The starting design was a 94-residue minibinder with three helices and a long tail, set against nucleoside 2-deoxyribosyltransferase from Pseudomonadota. All structures and outcomes here came from prediction, and none from experiment.

Target: MRRIYLAGPMTGLPQLNFPAFHAEAARLRALGYDVVNPAELNPNPNTSWQTCMRVDIRELVTCDAVAMLPGWTSSHGATLEHACAVQCGMEVVLASNILSPRQELGAERAEVCHA

Starting binder: PISLILRLISLVLDPDSDDEEIDRLLSRLYRRFRRIYRAIRREAEDIIEDGDYSEEEQEEIFLSIARRRFGYFDFFDDDDDDDDDDDDFYYYYR

The binder's first two helices covered a largely nonpolar patch that included target Met53, Ile57, Leu80 and Ala83, with salt bridges to target Arg54 alongside. Its third helix lay against target Trp72, His82 and Leu94, and its tail reached target Trp49 and Thr11. Each step was compared with the reference, the best design up to that point.

The first step put glutamine in place of binder Phe75, a loop residue resting on target Gln87. Predicted binding was unchanged. The glutamine found no lasting partner, but binder Ile2 now touched Gln87, perhaps making up for the ring. The starting design remained the reference.

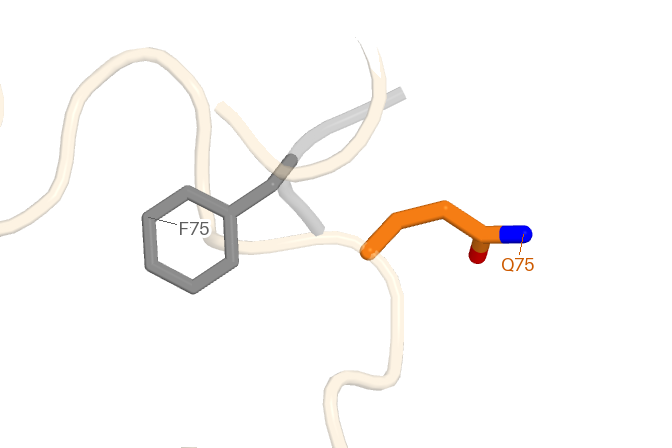
Glutamine in place of Phe75, with the old binder overlaid on the new pose and no target residue near enough to draw; close-ups show old side chains gray, new ones orange and target residues blue. Dashes in these pictures mark polar contacts in a single prediction; the text follows the consensus of the predictions, so the two can differ.

Next came histidine in place of binder Asp19, which formed a salt bridge with target Arg54, and tyrosine in place of Leu26, which lay against target Trp49, Gln50 and Met53. The pair left predicted binding about level and was not kept. Histidine hydrogen-bonded to Arg54, while tyrosine traded Gln50 for Leu80, so each plausibly filled much of the old role.

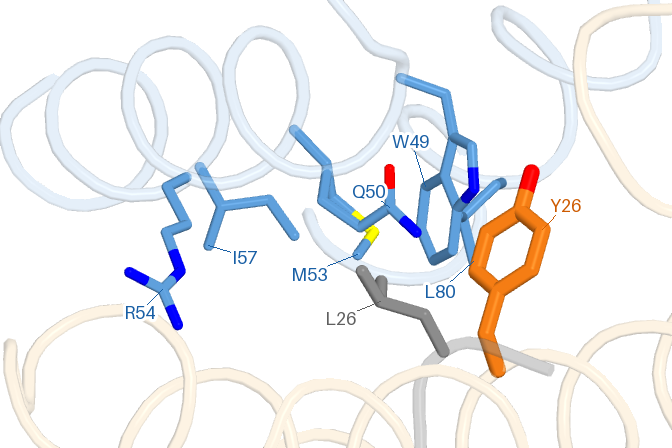
Tyrosine in place of Leu26, with target Trp49, Gln50, Met53 and Leu80.

The third step placed glutamate at binder Asp74, which had no stable target contact, and asparagine at Tyr92, which leaned on target Trp49. Predicted binding was essentially the same, and the reference stood. Neither new residue engaged the target, suggesting that this aromatic contact in the tail was dispensable.

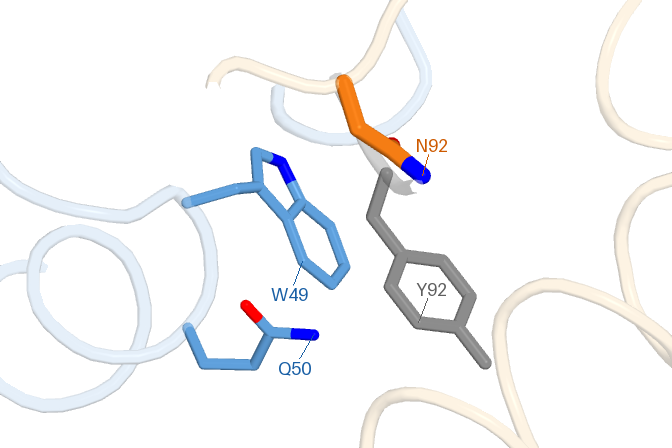
Asparagine in place of Tyr92, with target Trp49 and Gln50.

Glutamine was then tried in place of binder Glu60, which touched target Leu94 and hydrogen-bonded to Asn97. This was an equally good predicted binder and was set aside. The Leu94 contact survived without the hydrogen bond, which apparently contributed little.

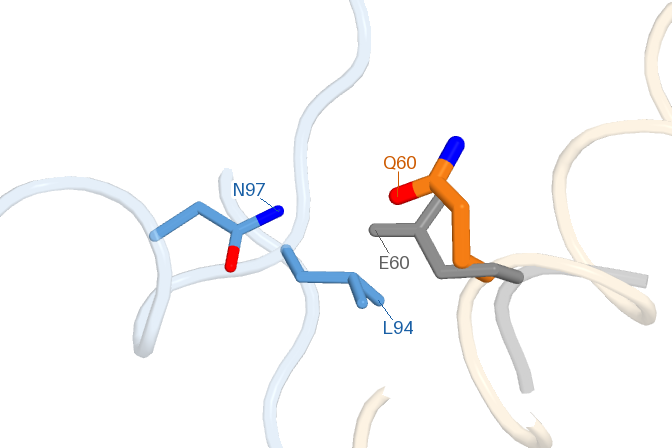
Glutamine in place of Glu60, with target Leu94 and Asn97.

The fifth step put lysine in place of binder Glu59, another neighbor of target Leu94. Predicted binding was reduced, and the replacement was dropped. The complex could not be modelled with confidence, so although the charge reversal may have mattered, no contacts could explain the loss.

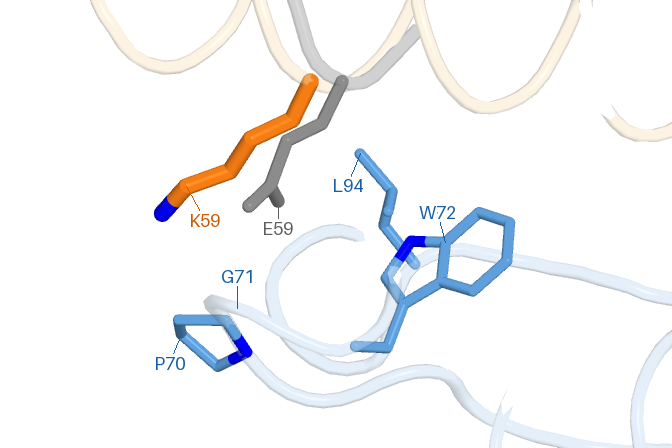
Lysine in place of Glu59, with target Pro70, Gly71, Trp72 and Leu94.

Phenylalanine in place of binder Arg67, which only grazed target Val92, made no appreciable difference to predicted binding. The ring merely brushed target His82 and Val86, probably burying too little surface to help. Arginine stayed.

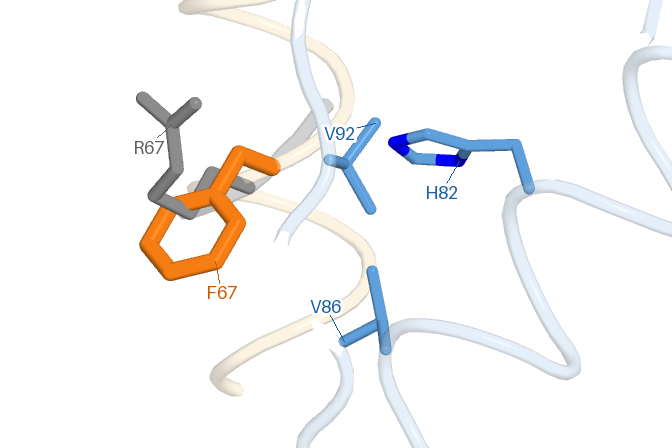
Phenylalanine in place of Arg67, with target His82, Val86 and Val92.

The seventh step put tryptophan in place of binder Glu60, the partner of target Leu94 and Asn97. Predicted binding was unchanged, as was the reference. Like glutamine, tryptophan retained only the Leu94 contact, so this position seemed tolerant of both size and charge changes.

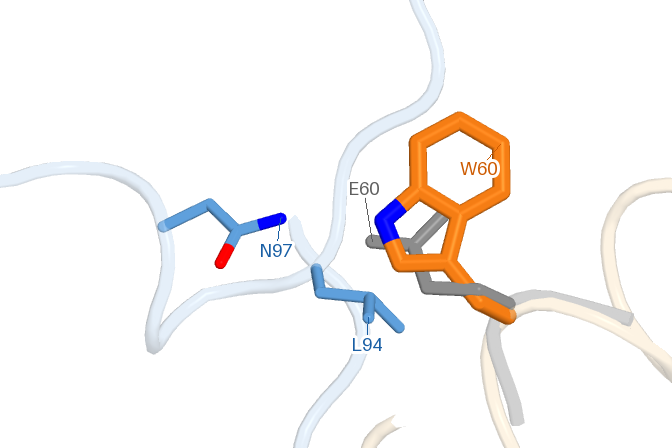
Tryptophan in place of Glu60, with target Leu94 and Asn97.

Methionine then went in place of binder Phe33, which sat on target Leu80 and Ala83, together with glutamine in place of Glu55, which had no regular target partner. Predicted binding was greatly improved, and this design became the reference. Methionine kept the same partners, glutamine stayed clear of the target, and binder Tyr37 gained contact with target His82. A flexible nonpolar chain may have fitted the helix surface better than a rigid ring, but the effects of the two replacements could not be separated.

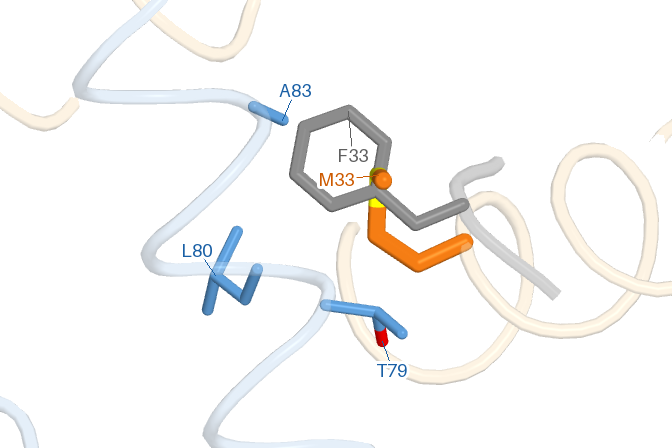
Methionine in place of Phe33, with target Thr79, Leu80 and Ala83.

The ninth step introduced leucine in place of binder Glu56, which hydrogen-bonded to target Ser96, and glutamine in place of Arg67, which skimmed target Val92. Predicted binding held steady, and neither was adopted. Leucine made only glancing contacts, while glutamine hydrogen-bonded to target His82, so the polar loss and gain may have cancelled.

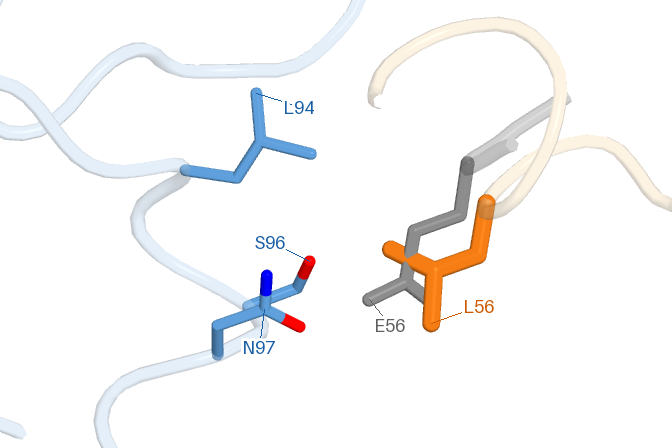
Leucine in place of Glu56, with target Leu94, Ser96 and Asn97.

Lysine was next put in place of binder Phe70, which covered target His82, Ala83 and Val86, along with glutamate in place of Tyr93, which touched target Thr11 and made a backbone hydrogen bond to Trp49. The result was a better predicted binder and the new reference. Lysine scarcely reached Val86, and glutamate made a backbone hydrogen bond to Thr11. Binder Phe73 now lay on target Ala83, and Ile9 on Cys84. Removing one ring may have let its neighbors settle, though the tail replacement could also have been responsible.

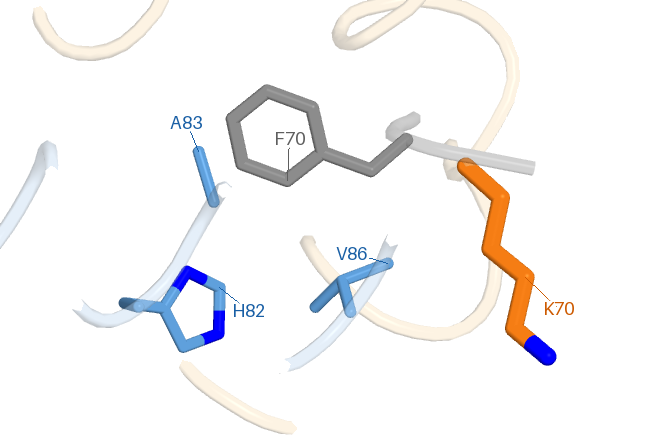
Lysine in place of Phe70, with target His82, Ala83 and Val86.

The eleventh step put tyrosine in place of binder Phe73, which nestled against target His82, Ala83, Val86 and Gln87. It was predicted to weaken binding and was discarded. Tyrosine held no consistent contact, and binder Met33 lost target Ala83. The added hydroxyl probably did not suit this close, partly nonpolar site, where it would have had to shed water and find a partner.

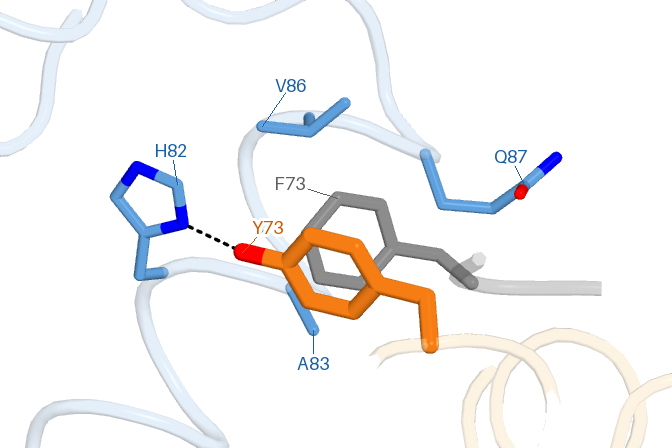
Tyrosine in place of Phe73, with target His82, Ala83, Val86 and Gln87.

Phenylalanine in place of binder Leu29, which touched target Leu80, was predicted to strengthen binding and joined the reference. The ring spanned target Thr79, Leu80 and Ala83, likely covering more of this uncharged surface than leucine could. The first helix also adjusted: binder Val12 gained target Met53 and Arg54 while giving up its packing against Arg58.

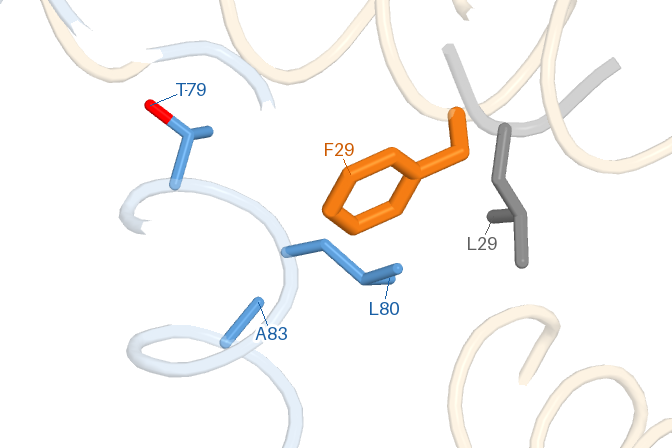
Phenylalanine in place of Leu29, with target Thr79, Leu80 and Ala83.

The thirteenth step combined methionine in place of binder Leu63, which lay against target Trp72, Val92 and Val93, with phenylalanine in place of Lys70, which rested on target Val86. Predicted binding was sharply reduced, and both were rejected. Methionine exchanged Val93 for Leu94, and phenylalanine touched only Val86. Binder Ile9 lost target Cys84 and Val12 lost Met53, hinting that the changes had disturbed the seating of the first helix.

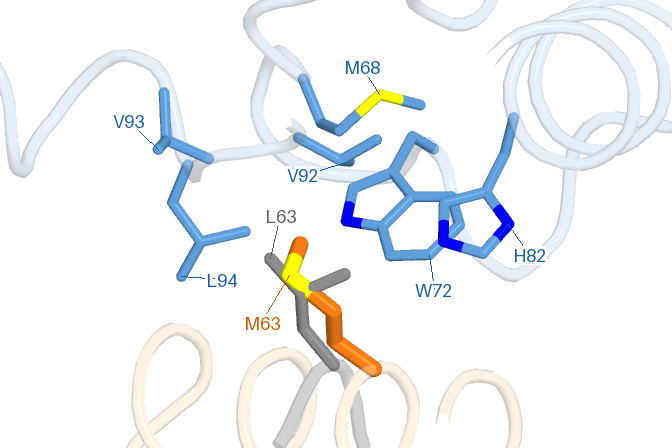
Methionine in place of Leu63, with target Trp72, Val92, Val93 and Leu94.

Methionine in place of binder Leu63, on the same Trp72 and valine patch, was then paired with serine in place of Arg24, which made no sustained target contact. This was a poorer predicted binder, so the reference held. Methionine exchanged target Val92 for Leu94, serine stayed off the interface, and binder Ser3 and Leu6 lost target Gln87. Branched leucine may have fitted this patch better, although methionine was never tested alone.

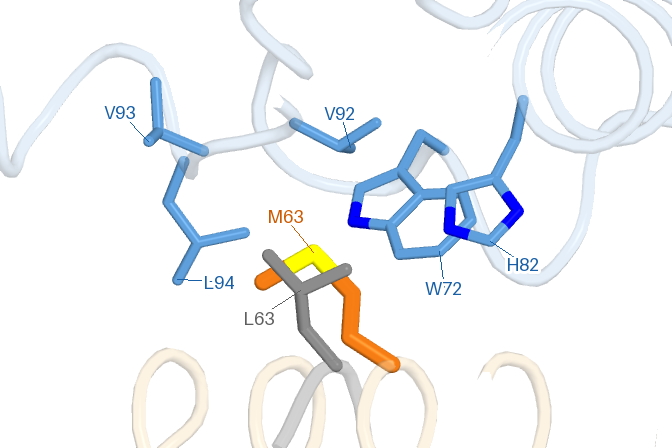
Methionine in place of Leu63, with target Trp72, His82, Val92, Val93 and Leu94.

The fifteenth step put tyrosine in place of binder Ser27, which had no firm target contact, and phenylalanine in place of Tyr91, which lightly touched target His76. The pair was predicted to weaken binding greatly and was not retained. Tyr27 found no partner, Phe91 lay on target Gln50, and binder Phe29 lost target Thr79. The pose seemed to have shifted, but the contacts did not reveal which replacement was responsible.

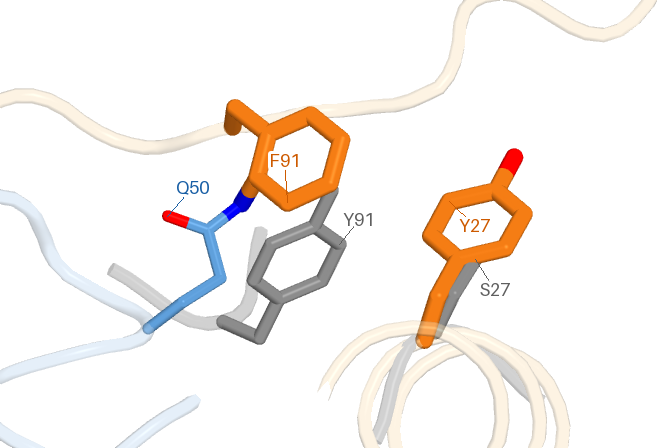
Phenylalanine in place of Tyr91 and tyrosine in place of Ser27, with target Gln50 and the old binder overlaid on the new pose.

Asparagine then went in place of binder Asp23, by now only marginally touching target Gln50, and phenylalanine in place of Lys70, on target Val86. Predicted binding fell steeply, leaving the reference as it was. Asparagine packed against Gln50 and the ring covered target His82, Ala83 and Val86, yet the first helix lost contacts with Gln87 and Cys84. Both designs that restored Phe70 had fared much worse, suggesting competition with binder Phe73 for the same surface, though each carried another replacement.

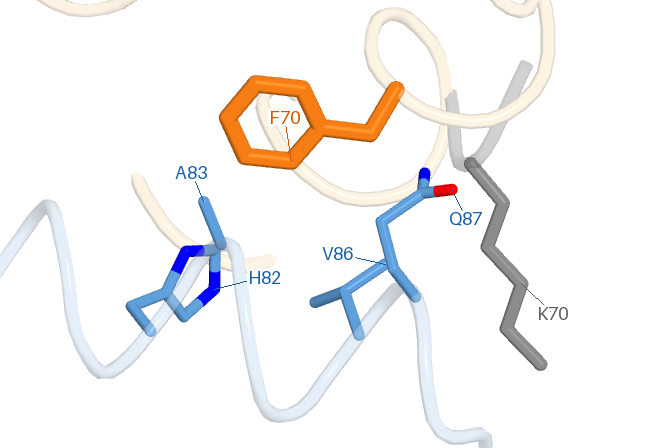
Phenylalanine in place of Lys70, with target His82, Ala83, Val86 and Gln87.

The seventeenth step put histidine in place of binder Tyr30, which touched target His76 and Thr79 and hydrogen-bonded to the His76 backbone. Threonine also replaced binder Arg41, which hydrogen-bonded to the backbone of target Thr73. Predicted binding was reduced, and neither was carried forward. Histidine kept only its packing against His76, and threonine lost touch with the target. The shorter side chains probably could not reach those backbone partners.

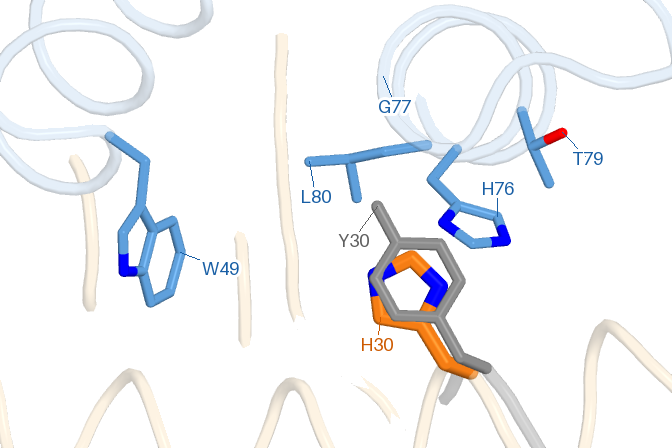
Histidine in place of Tyr30, with target Trp49, His76, Thr79 and Leu80.

The best design was the reference from the twelfth step, carrying Phe29, Met33, Gln55, Lys70 and Glu93. It was a far better predicted binder than the start, with a confidently modelled interface.

Final binder: PISLILRLISLVLDPDSDDEEIDRLLSRFYRRMRRIYRAIRREAEDIIEDGDYSQEEQEEIFLSIARRRKGYFDFFDDDDDDDDDDDDFYYYER

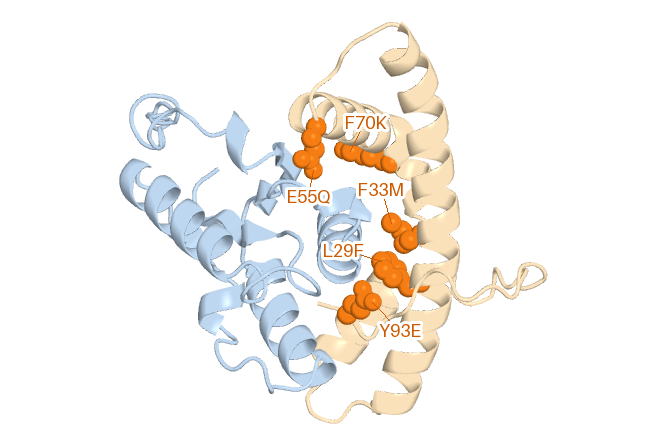
The whole final complex, with the target pale blue, the binder pale orange and side chains that differ from the start as orange spheres.

The predictions favored close nonpolar coverage of the target helix bearing Thr79, Leu80 and Ala83, supplied by phenylalanine at binder position 29, methionine at 33 and phenylalanine at 73. Binder Ile5, Ile9, Val12 and Leu26 extended that surface, while Phe62 and Leu63 covered target Trp72. Around it, the preferred design had Tyr30 and Arg41 reaching the target backbone, and Asp19 paired with target Arg54. Binder position 60 tolerated varied side chains, and replacements at 67, 75 and 92 made little predicted difference.

The predictions argued most directly against tyrosine at binder position 73 and lysine at 59. Less certainly, because the replacements came in pairs, they favored lysine over phenylalanine at 70, leucine over methionine at 63, and avoiding both shorter side chains at 30 and 41 and the combination of Tyr27 with Phe91.